The target was the antibiotic biosynthesis monooxygenase of Gaiella occulta, or possibly one domain of it: MQALEMARFRVAPERVTEMREKRKVALEALRGEFPGLVSEQLVRLDERTWMDLIVWDTRETADTAAERAPQIPEAAAYFGALDEVVAMEHGEVVHSG

The starting binder was a nanobody of 126 residues: EVQLVESGGGLVQAGDSLRLSCTASGRTFFLFSTAWFRQAPGKEREFVSVINTVLDTTDYADSVRGRFSISADSAKNTVYLQMNSLKPEDTAVYYCAVPDYWRRRLMVEAEEFAHWGQGTQVTVSS

Structure prediction before any mutation:
Amino acid sequence: MQALEMARFRVAPERVTEMREKRKVALEALRGEFPGLVSEQLVRLDERTWMDLIVWDTRETADTAAERAPQIPEAAAYFGALDEVVAMEHGEVVHSG
Amino acid sequence: EVQLVESGGGLVQAGDSLRLSCTASGRTFFLFSTAWFRQAPGKEREFVSVINTVLDTTDYADSVRGRFSISADSAKNTVYLQMNSLKPEDTAVYYCAVPDYWRRRLMVEAEEFAHWGQGTQVTVSS
Repeated sequence: MQALEMARFRVAPERVTEMREKRKVALEALRGEFPGLVSEQLVRLDERTWMDLIVWDTRETADTAAERAPQIPEAAAYFGALDEVVAMEHGEVVHSG
Repeated sequence: EVQLVESGGGLVQAGDSLRLSCTASGRTFFLFSTAWFRQAPGKEREFVSVINTVLDTTDYADSVRGRFSISADSAKNTVYLQMNSLKPEDTAVYYCAVPDYWRRRLMVEAEEFAHWGQGTQVTVSS
């Protein structure tokens, strides 16, 4: 059963370009490390607030990625561009259209 | 869940050194920021030191600045507190703590930390 990772974060407007570039690099590294990364979406909620939505092939892969991401340099660099991560949650994907 | 285990405490004499370790296991997503706090009998828990390994920054309480040094070994999910020139006033239970969430700043207030170890006792005799 696929899992959805939901991360709500804030980033200063002047660092959005840096965030977008570092996110791209982090995702390339994560796909290389975890073939089970199925899809990703980046959502802007307001001027400073964004949502990262990542679908993983299994909850096990999602949990492993969350444990190991801090030790992947590209992922750590991406977090460094964010002002804060407000919430991080995982859910089960019960339907996709 | 994150679990934190402190070690390295003990009974020492004034002027001695100790090195505390805080090893994390389980979900390690927020190990970019780790702090040490301490609590002496009858006193409030106080900030000692913090490290942010993404920002490559540290901070210290004034009472320990120049004597204590915080460092990290990310490969081992471990943060160290090197305590030099210990004084009787340093006697306390030392706790390590990590947040639930990333902040792009040093966190020094106890309420910013969600997961705490059980503590390790440091006793400094004169």

The site combined helical residues of the target (including Ala66, Glu67, Ala76, Phe79 and Gly80), a strand from Asp83 to Met88, and the loop residues Arg15, Pro70, Gln71 and Leu82. The binder's CDR1 and CDR2 loops lay mainly against the helices, while CDR3 made backbone hydrogen bonds with the strand. Positions are counted sequentially along each chain, not by an antibody numbering scheme, and residues belong to the binder unless assigned to the target.

All structures and binding effects described here were computed, not measured. At each step, a script edited the running best, which was at first the starting binder.

Step 1 changed Thr28 to Ser in CDR1, and predicted affinity was neither gained nor lost. Threonine had hydrogen-bonded to the backbone of target Glu67, whereas serine only grazed target Ala66, Glu67 and Pro70. That bond apparently mattered little. Thr28 stayed.

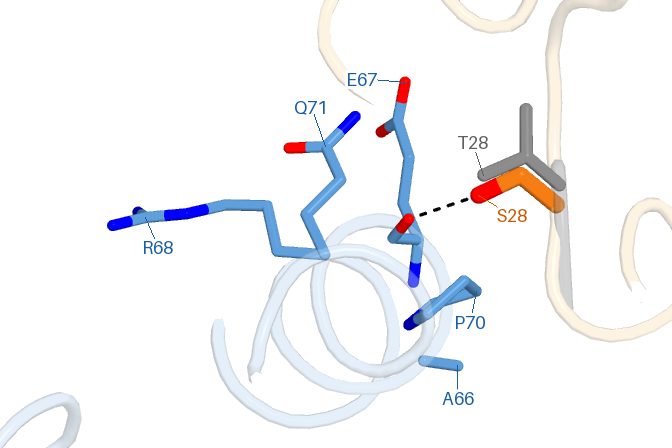
Thr28 to Ser near target Ala66, Glu67 and Pro70, with the old side chain in gray, the new one in orange and target residues in blue. Each close-up shows one of several predicted models, with close polar atoms joined by dashes; only those that persist from model to model count as bonds in the text.

Step 2 changed Arg104 to Val in CDR3, and the variant showed a large predicted loss of affinity against the running best. Arginine had lain against target Arg15, Leu82 and Asp83, hydrogen-bonded to the backbone of target Gly80, and paired backbone to backbone with target Asp83. Valine yielded no reliable model of the complex. Arginine's reach and hydrogen bonding probably outweighed any repulsion from target Arg15, so it was kept.

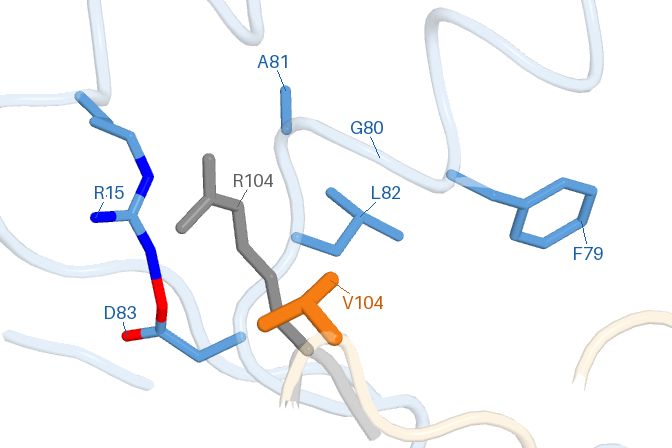
Arg104 to Val, overlaid on the earlier pose beside target Arg15, Gly80 and Asp83.

Step 3 combined Tyr101 to Leu with Trp102 to Glu in CDR3, and the variant was predicted to bind far worse than the running best. Tyr101 had only brushed target Val85. Trp102 had covered target Phe79, Leu82, Glu84 and Val85, with hydrogen bonds to the backbones of all but Glu84. The variant could not be placed with confidence and was dropped. Glutamate plausibly suited this partly hydrophobic, partly acidic patch poorly, though neither edit was isolated.

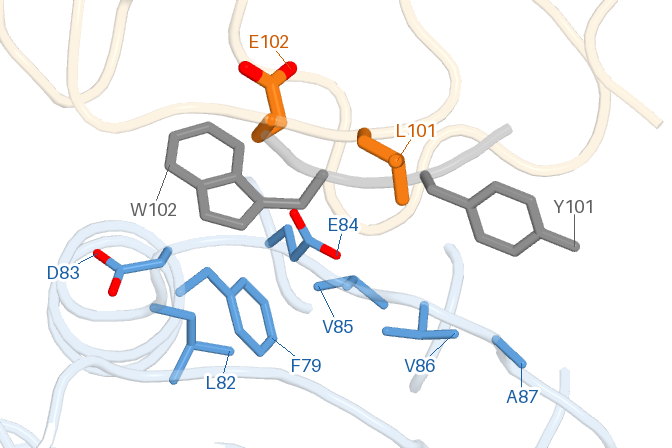
Tyr101 to Leu and Trp102 to Glu near target Phe79, Glu84 and Val85.

Step 4 applied Phe32 to Ser in CDR1 and Arg104 to Phe, and predicted binding was sharply reduced. No dependable pose emerged. Serine lacked the ring that had rested on target Pro70, Ala76 and Phe79, and phenylalanine lacked arginine's hydrogen-bonding tip. Either could have been responsible, and both were discarded.

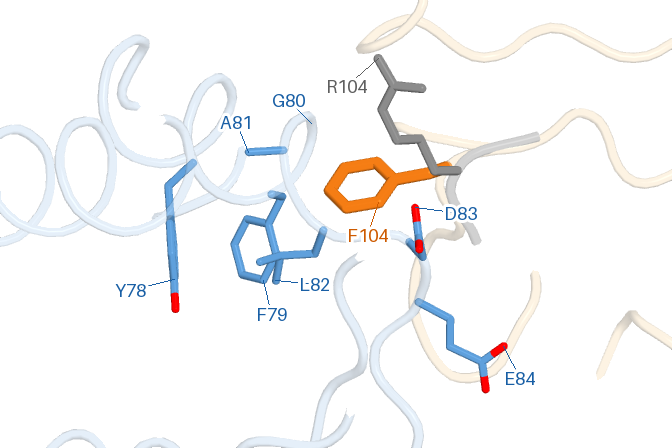
Arg104 to Phe, overlaid on the earlier pose near target Phe79, Gly80 and Asp83.

Step 5 introduced Phe32 to Thr, Tyr101 to Trp and Arg104 to Asn, and much predicted affinity was lost as a result. The binding mode was again uncertain. Asparagine can donate hydrogen bonds but is much shorter than arginine, although the ring removed at 32 or enlarged at 101 could also explain the outcome. None was retained.

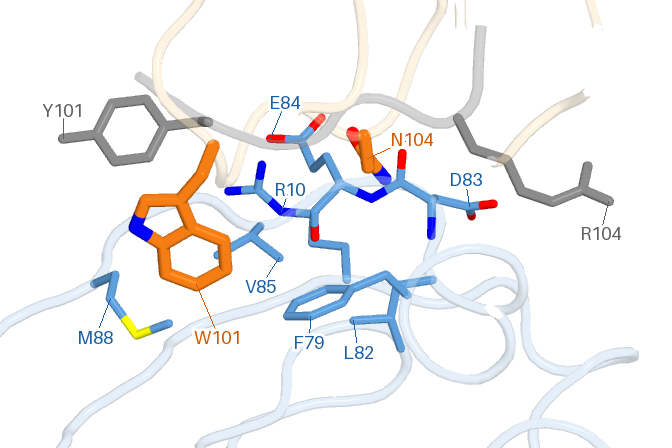
Arg104 to Asn and Tyr101 to Trp, overlaid on the earlier pose near target Asp83, Val85 and Met88.

Step 6 made Phe29 to Tyr and Phe32 to Tyr in CDR1, and the variant showed a gain in predicted affinity over the running best. Phe29 had contacted target Phe79 and Met88; Tyr29 contacted target Ala66, Met88 and His90, hydrogen-bonding to the last. Tyr32 kept the old contacts with target Pro70, Ala76 and Phe79. Adding hydroxyls while preserving aromatic packing probably helped, though the credit belonged to the pair. Both were carried forward.

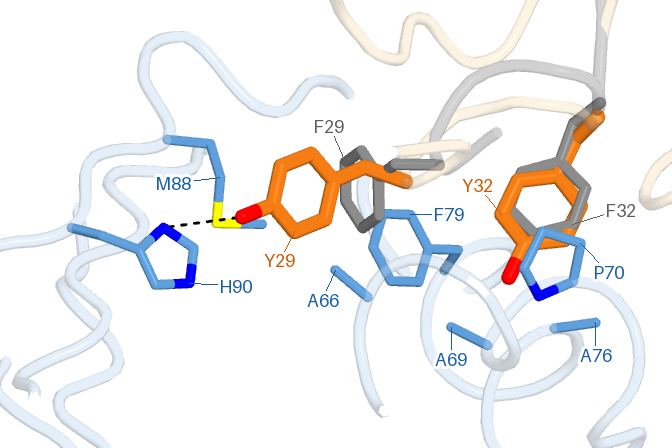
Phe29 to Tyr and Phe32 to Tyr among target Ala66, Pro70, Phe79, Met88 and His90.

Step 7 paired Trp102 to Tyr with Val108 to Ser in CDR3, and according to the prediction, the variant bound far worse. Tyrosine preserved most of tryptophan's contacts but lost the hydrogen bond to the backbone of target Leu82. Position 108 had no lasting target contact in either form. Elsewhere, Arg103 settled against target Glu84, and the binder's Ala75 lost a backbone hydrogen bond to target Gln71. The pair was rejected.

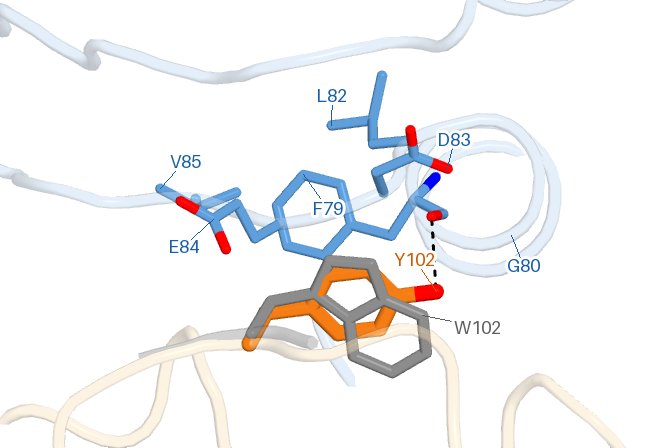
Trp102 to Tyr near target Phe79, Leu82 and Val85.

Step 8 applied Trp102 to Tyr alone, and predicted binding was greatly reduced. Tyrosine retained packing with target Phe79 and Val85 and backbone pairing with the latter, but lost the hydrogen bonds to target Phe79 and Leu82. The shifts elsewhere matched step 7. This edit thus sufficed for the loss in this background, possibly because tryptophan's hydrogen bonds were valuable here. Trp102 stayed.

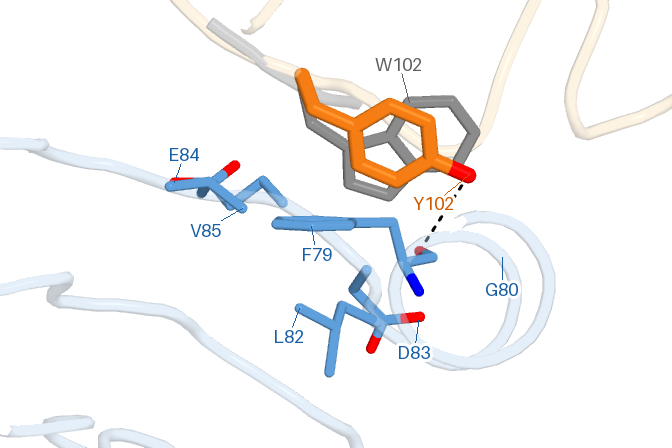
Trp102 to Tyr beside target Phe79, Leu82, Glu84 and Val85.

Step 9 changed Gly26 to Asn in CDR1, which cost a great deal of predicted affinity and left no credible pose. Glycine had scarcely reached target Glu67, so its contacts did not explain the result. The loop may have needed glycine's small size or backbone freedom, and Gly26 was kept.

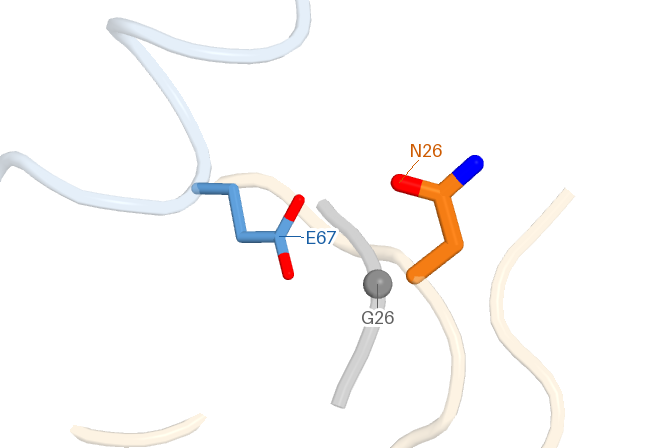
Gly26 to Asn near target Glu67.

Step 10 changed Val54 to Phe in CDR2, and the variant showed a large loss of computed affinity. Valine had sat against target Ala76, whereas phenylalanine gave no trustworthy complex. A bulky ring may have been hard to accommodate so close to the helix. Val54 remained.

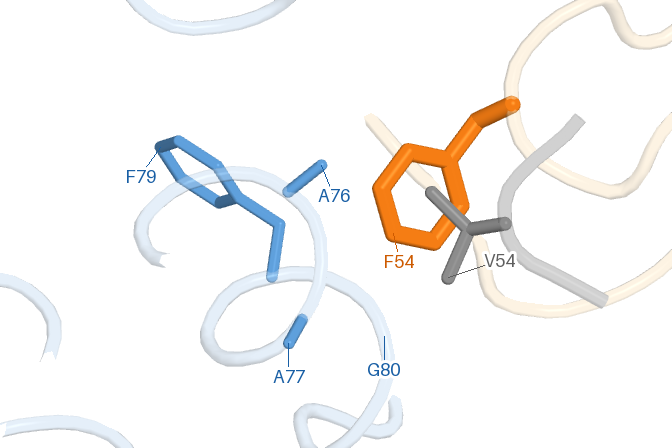
Val54 to Phe facing target Ala76, Phe79 and Gly80.

Step 11 combined Phe30 to Ser and Ser33 to Asn in CDR1 with Arg103 to Asn in CDR3, and the variant was predicted to bind better than the running best. Ser30 gave up phenylalanine's contacts with target Phe79, Val85 and Met88. Position 33 still made no stable contact, and position 103 still only skimmed target Asp83 and Glu84.

The neighbors rearranged, however. Tyr29 gained contact with target Phe79, and Arg104 bonded to the backbone of target Leu82. Trp102 traded contact with target Glu84 for Asp83 and lost its hydrogen bonds to target Phe79 and Leu82. Removing one ring may have let others settle, but no edit could be credited separately. All three were carried forward.

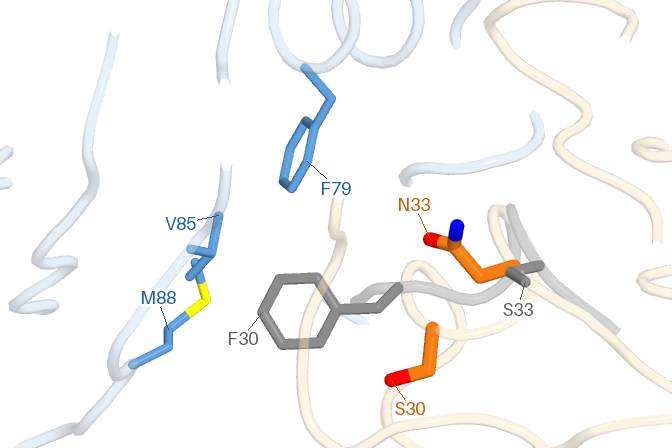
Phe30 to Ser and Ser33 to Asn, with target Phe79, Val85 and Met88.

Step 12 applied Tyr29 to His, Tyr32 to Pro and Tyr101 to Val, and predicted binding fell steeply. His29 touched target Pro70 instead of Phe79 and Met88. Pro32 lost all of tyrosine's contacts, which by then included a hydrogen bond to the backbone of target Ala69. Tyr101 had come to span target Val85 to Met88, whereas valine reached only Val85. The combined loss of aromatic packing was a likely cause, and the tyrosines stayed.

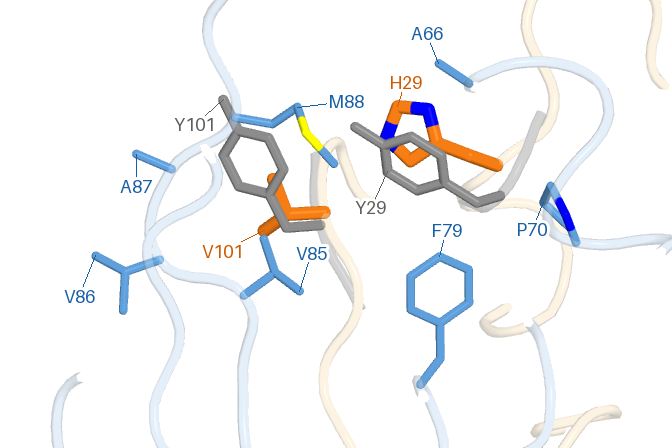
Tyr29 to His and Tyr101 to Val near target Pro70, Phe79, Val85 and Met88.

Step 13 changed Val54 to His, and much predicted affinity was lost. Histidine touched target Gly80 as well as Ala76, and Trp102 regained several contacts, but Tyr32 lost its hydrogen bond to target Ala69. Together with step 10, this suggested that a ring at 54 disturbed the fit, even when it reached more of the target. Valine was retained.

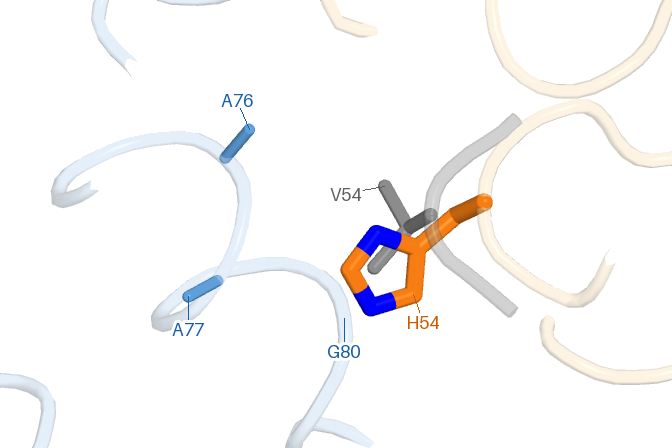
Val54 to His beside target Ala76 and Gly80.

Step 14 paired Tyr101 to Ile with Arg104 to Thr, and the variant showed a large predicted loss of affinity, with no well-defined pose. Tyrosine's broad contact with the strand and arginine's hydrogen bonds to target Gly80 and Leu82 were presumably hard for shorter, branched side chains to replace. Neither edit was kept.

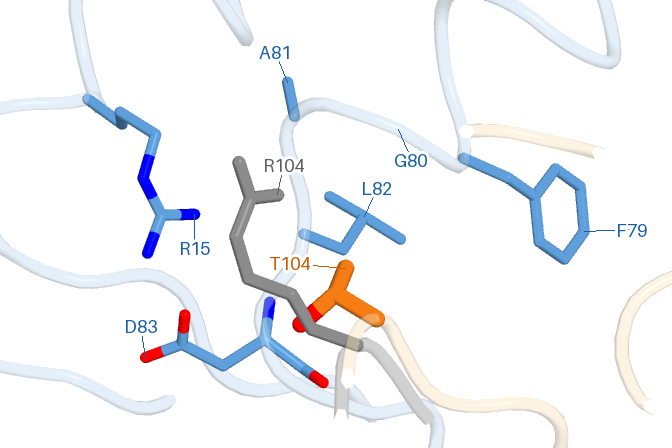
Arg104 to Thr, overlaid on the earlier pose near target Arg15, Gly80, Leu82 and Asp83.

Step 15 combined Tyr101 to Lys with Asn103 to Arg, and the variant was predicted to bind far worse. Arg103 formed a salt bridge with target Glu84, but Lys101 contacted only target Val86, and Tyr32 and Arg104 each lost a hydrogen bond. The new charge pair apparently could not offset those losses, and both edits were dropped.

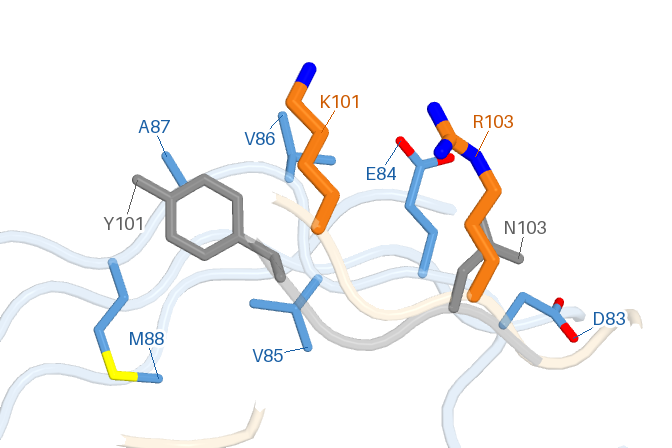
Tyr101 to Lys and Asn103 to Arg along target Asp83 to Met88.

Step 16 applied Gly26 to Tyr, Tyr101 to Leu and Asn103 to Glu, and predicted binding was strongly reduced. No convincing complex was obtained. The variant added bulk at the glycine, removed the ring from the strand and introduced negative charge where Asn103 had bordered target Asp83 and Glu84. Any of these might have hurt, and none was retained.

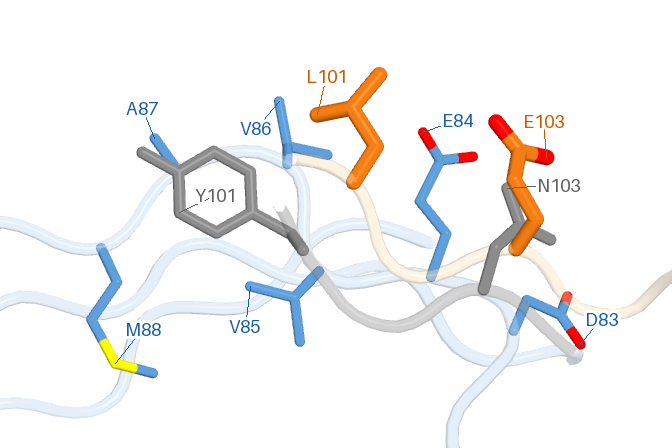
Tyr101 to Leu and Asn103 to Glu, overlaid on the earlier pose along target Asp83 to Met88.

Step 17 returned to Trp102 to Tyr, and predicted affinity was gained. Tryptophan had been touching target Phe79, Gly80, Leu82 and Asp83. Tyrosine rested on target Phe79 and Val85 and preserved the backbone pairing with Val85. Val54 shifted from target Ala76 to Phe79 and Leu55 reached target Gly80, while Arg104 lost its bond to target Leu82.

Unlike in steps 7 and 8, tryptophan had already lost its hydrogen bonds to target Phe79 and Leu82. Replacing it may therefore have cost less, while letting CDR2 settle against the helix. Tyr102 was carried forward.

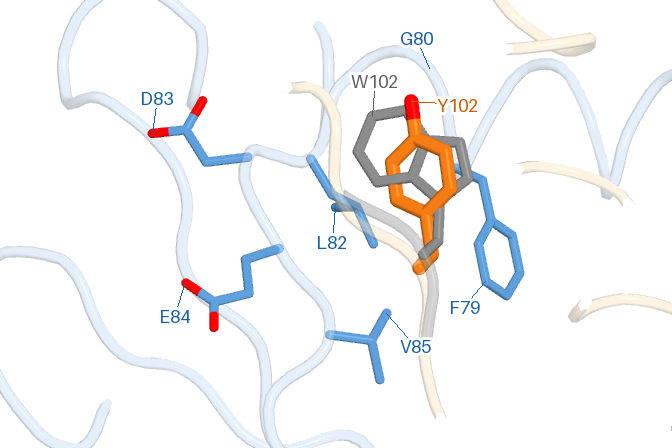
Trp102 to Tyr near target Phe79, Gly80 and Val85.

Step 18 changed Asp100 to Glu in CDR3, and the variant showed a gain in predicted affinity over the running best. Neither residue made a persistent target contact, so the effect was probably indirect, perhaps through loop shape. Asn103 gained a hydrogen bond to target Glu84, Val54 regained target Ala76, and Tyr29 exchanged target Met88 for Pro70. Glu100 was kept.

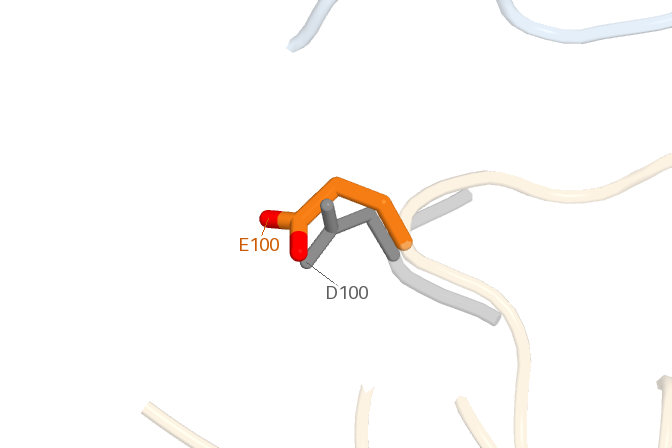
Asp100 to Glu, with no target residue close enough to be drawn.

Step 19 paired Tyr29 to Asn with Tyr102 to His, and according to the prediction, the variant bound far worse. Tyr29 had covered target Ala66, Ala69, Pro70 and Phe79, and Tyr102 had covered target Phe79 and Val85. The variant had no reliable pose, possibly because smaller, more polar side chains suited these hydrophobic surfaces poorly. Both edits were rejected.

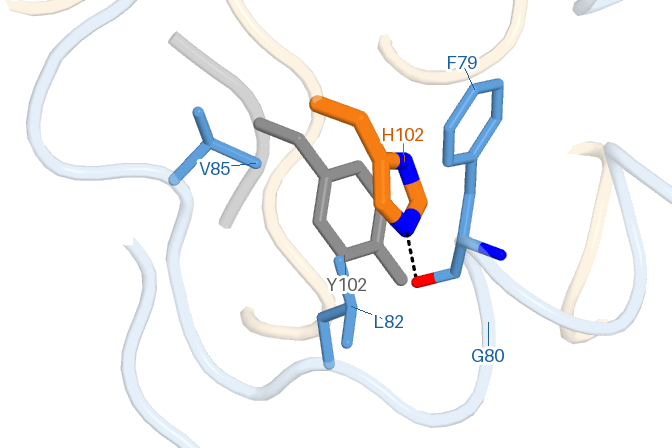
Tyr102 to His beside target Phe79 and Val85.

The overall best was the design from step 18, carrying Phe29 to Tyr, Phe30 to Ser, Phe32 to Tyr, Ser33 to Asn, Asp100 to Glu, Trp102 to Tyr and Arg103 to Asn. It had a confidently modelled interface and was predicted to bind far better than the starting binder.

Its sequence was: EVQLVESGGGLVQAGDSLRLSCTASGRTYSLYNTAWFRQAPGKEREFVSVINTVLDTTDYADSVRGRFSISADSAKNTVYLQMNSLKPEDTAVYYCAVPEYYNRRLMVEAEEFAHWGQGTQVTVSS

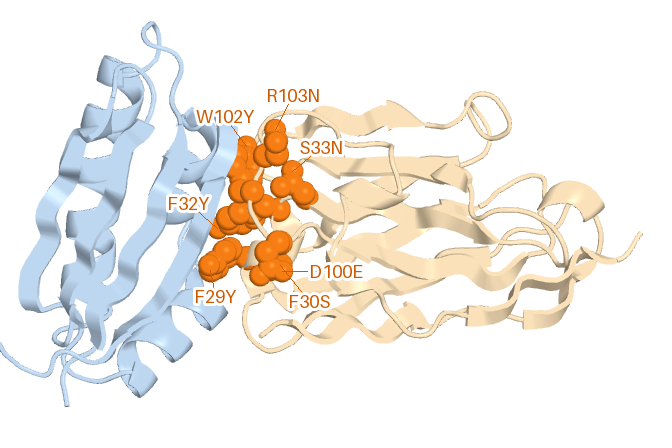
The final complex, with the target in pale blue, the binder in pale orange and side chains differing from the start as orange spheres.

The predictions favored aromatic cover for the hydrophobic surface around target Phe79, supplied by Tyr29, Tyr32 and Tyr102, with compact Val54 against the helix. Along the target strand, they favored Tyr101 over Val85 to Met88, backbone pairing from positions 102 and 104, and a long hydrogen-bond donor, Arg104, reaching target Gly80. Asn103 bonded to target Glu84, and Glu100 appeared to help indirectly. Support for positions 29, 32, 101 and 103 came only from combined edits.

The predictions disfavored rings at 54, replacement of Gly26 or Arg104, and combinations that stripped aromatic rings from 29, 32, 101 or 102. The choice of ring at 102 depended on the rest of the binder, with tyrosine favored over tryptophan only once Ser30, Asn33 and Asn103 were in place.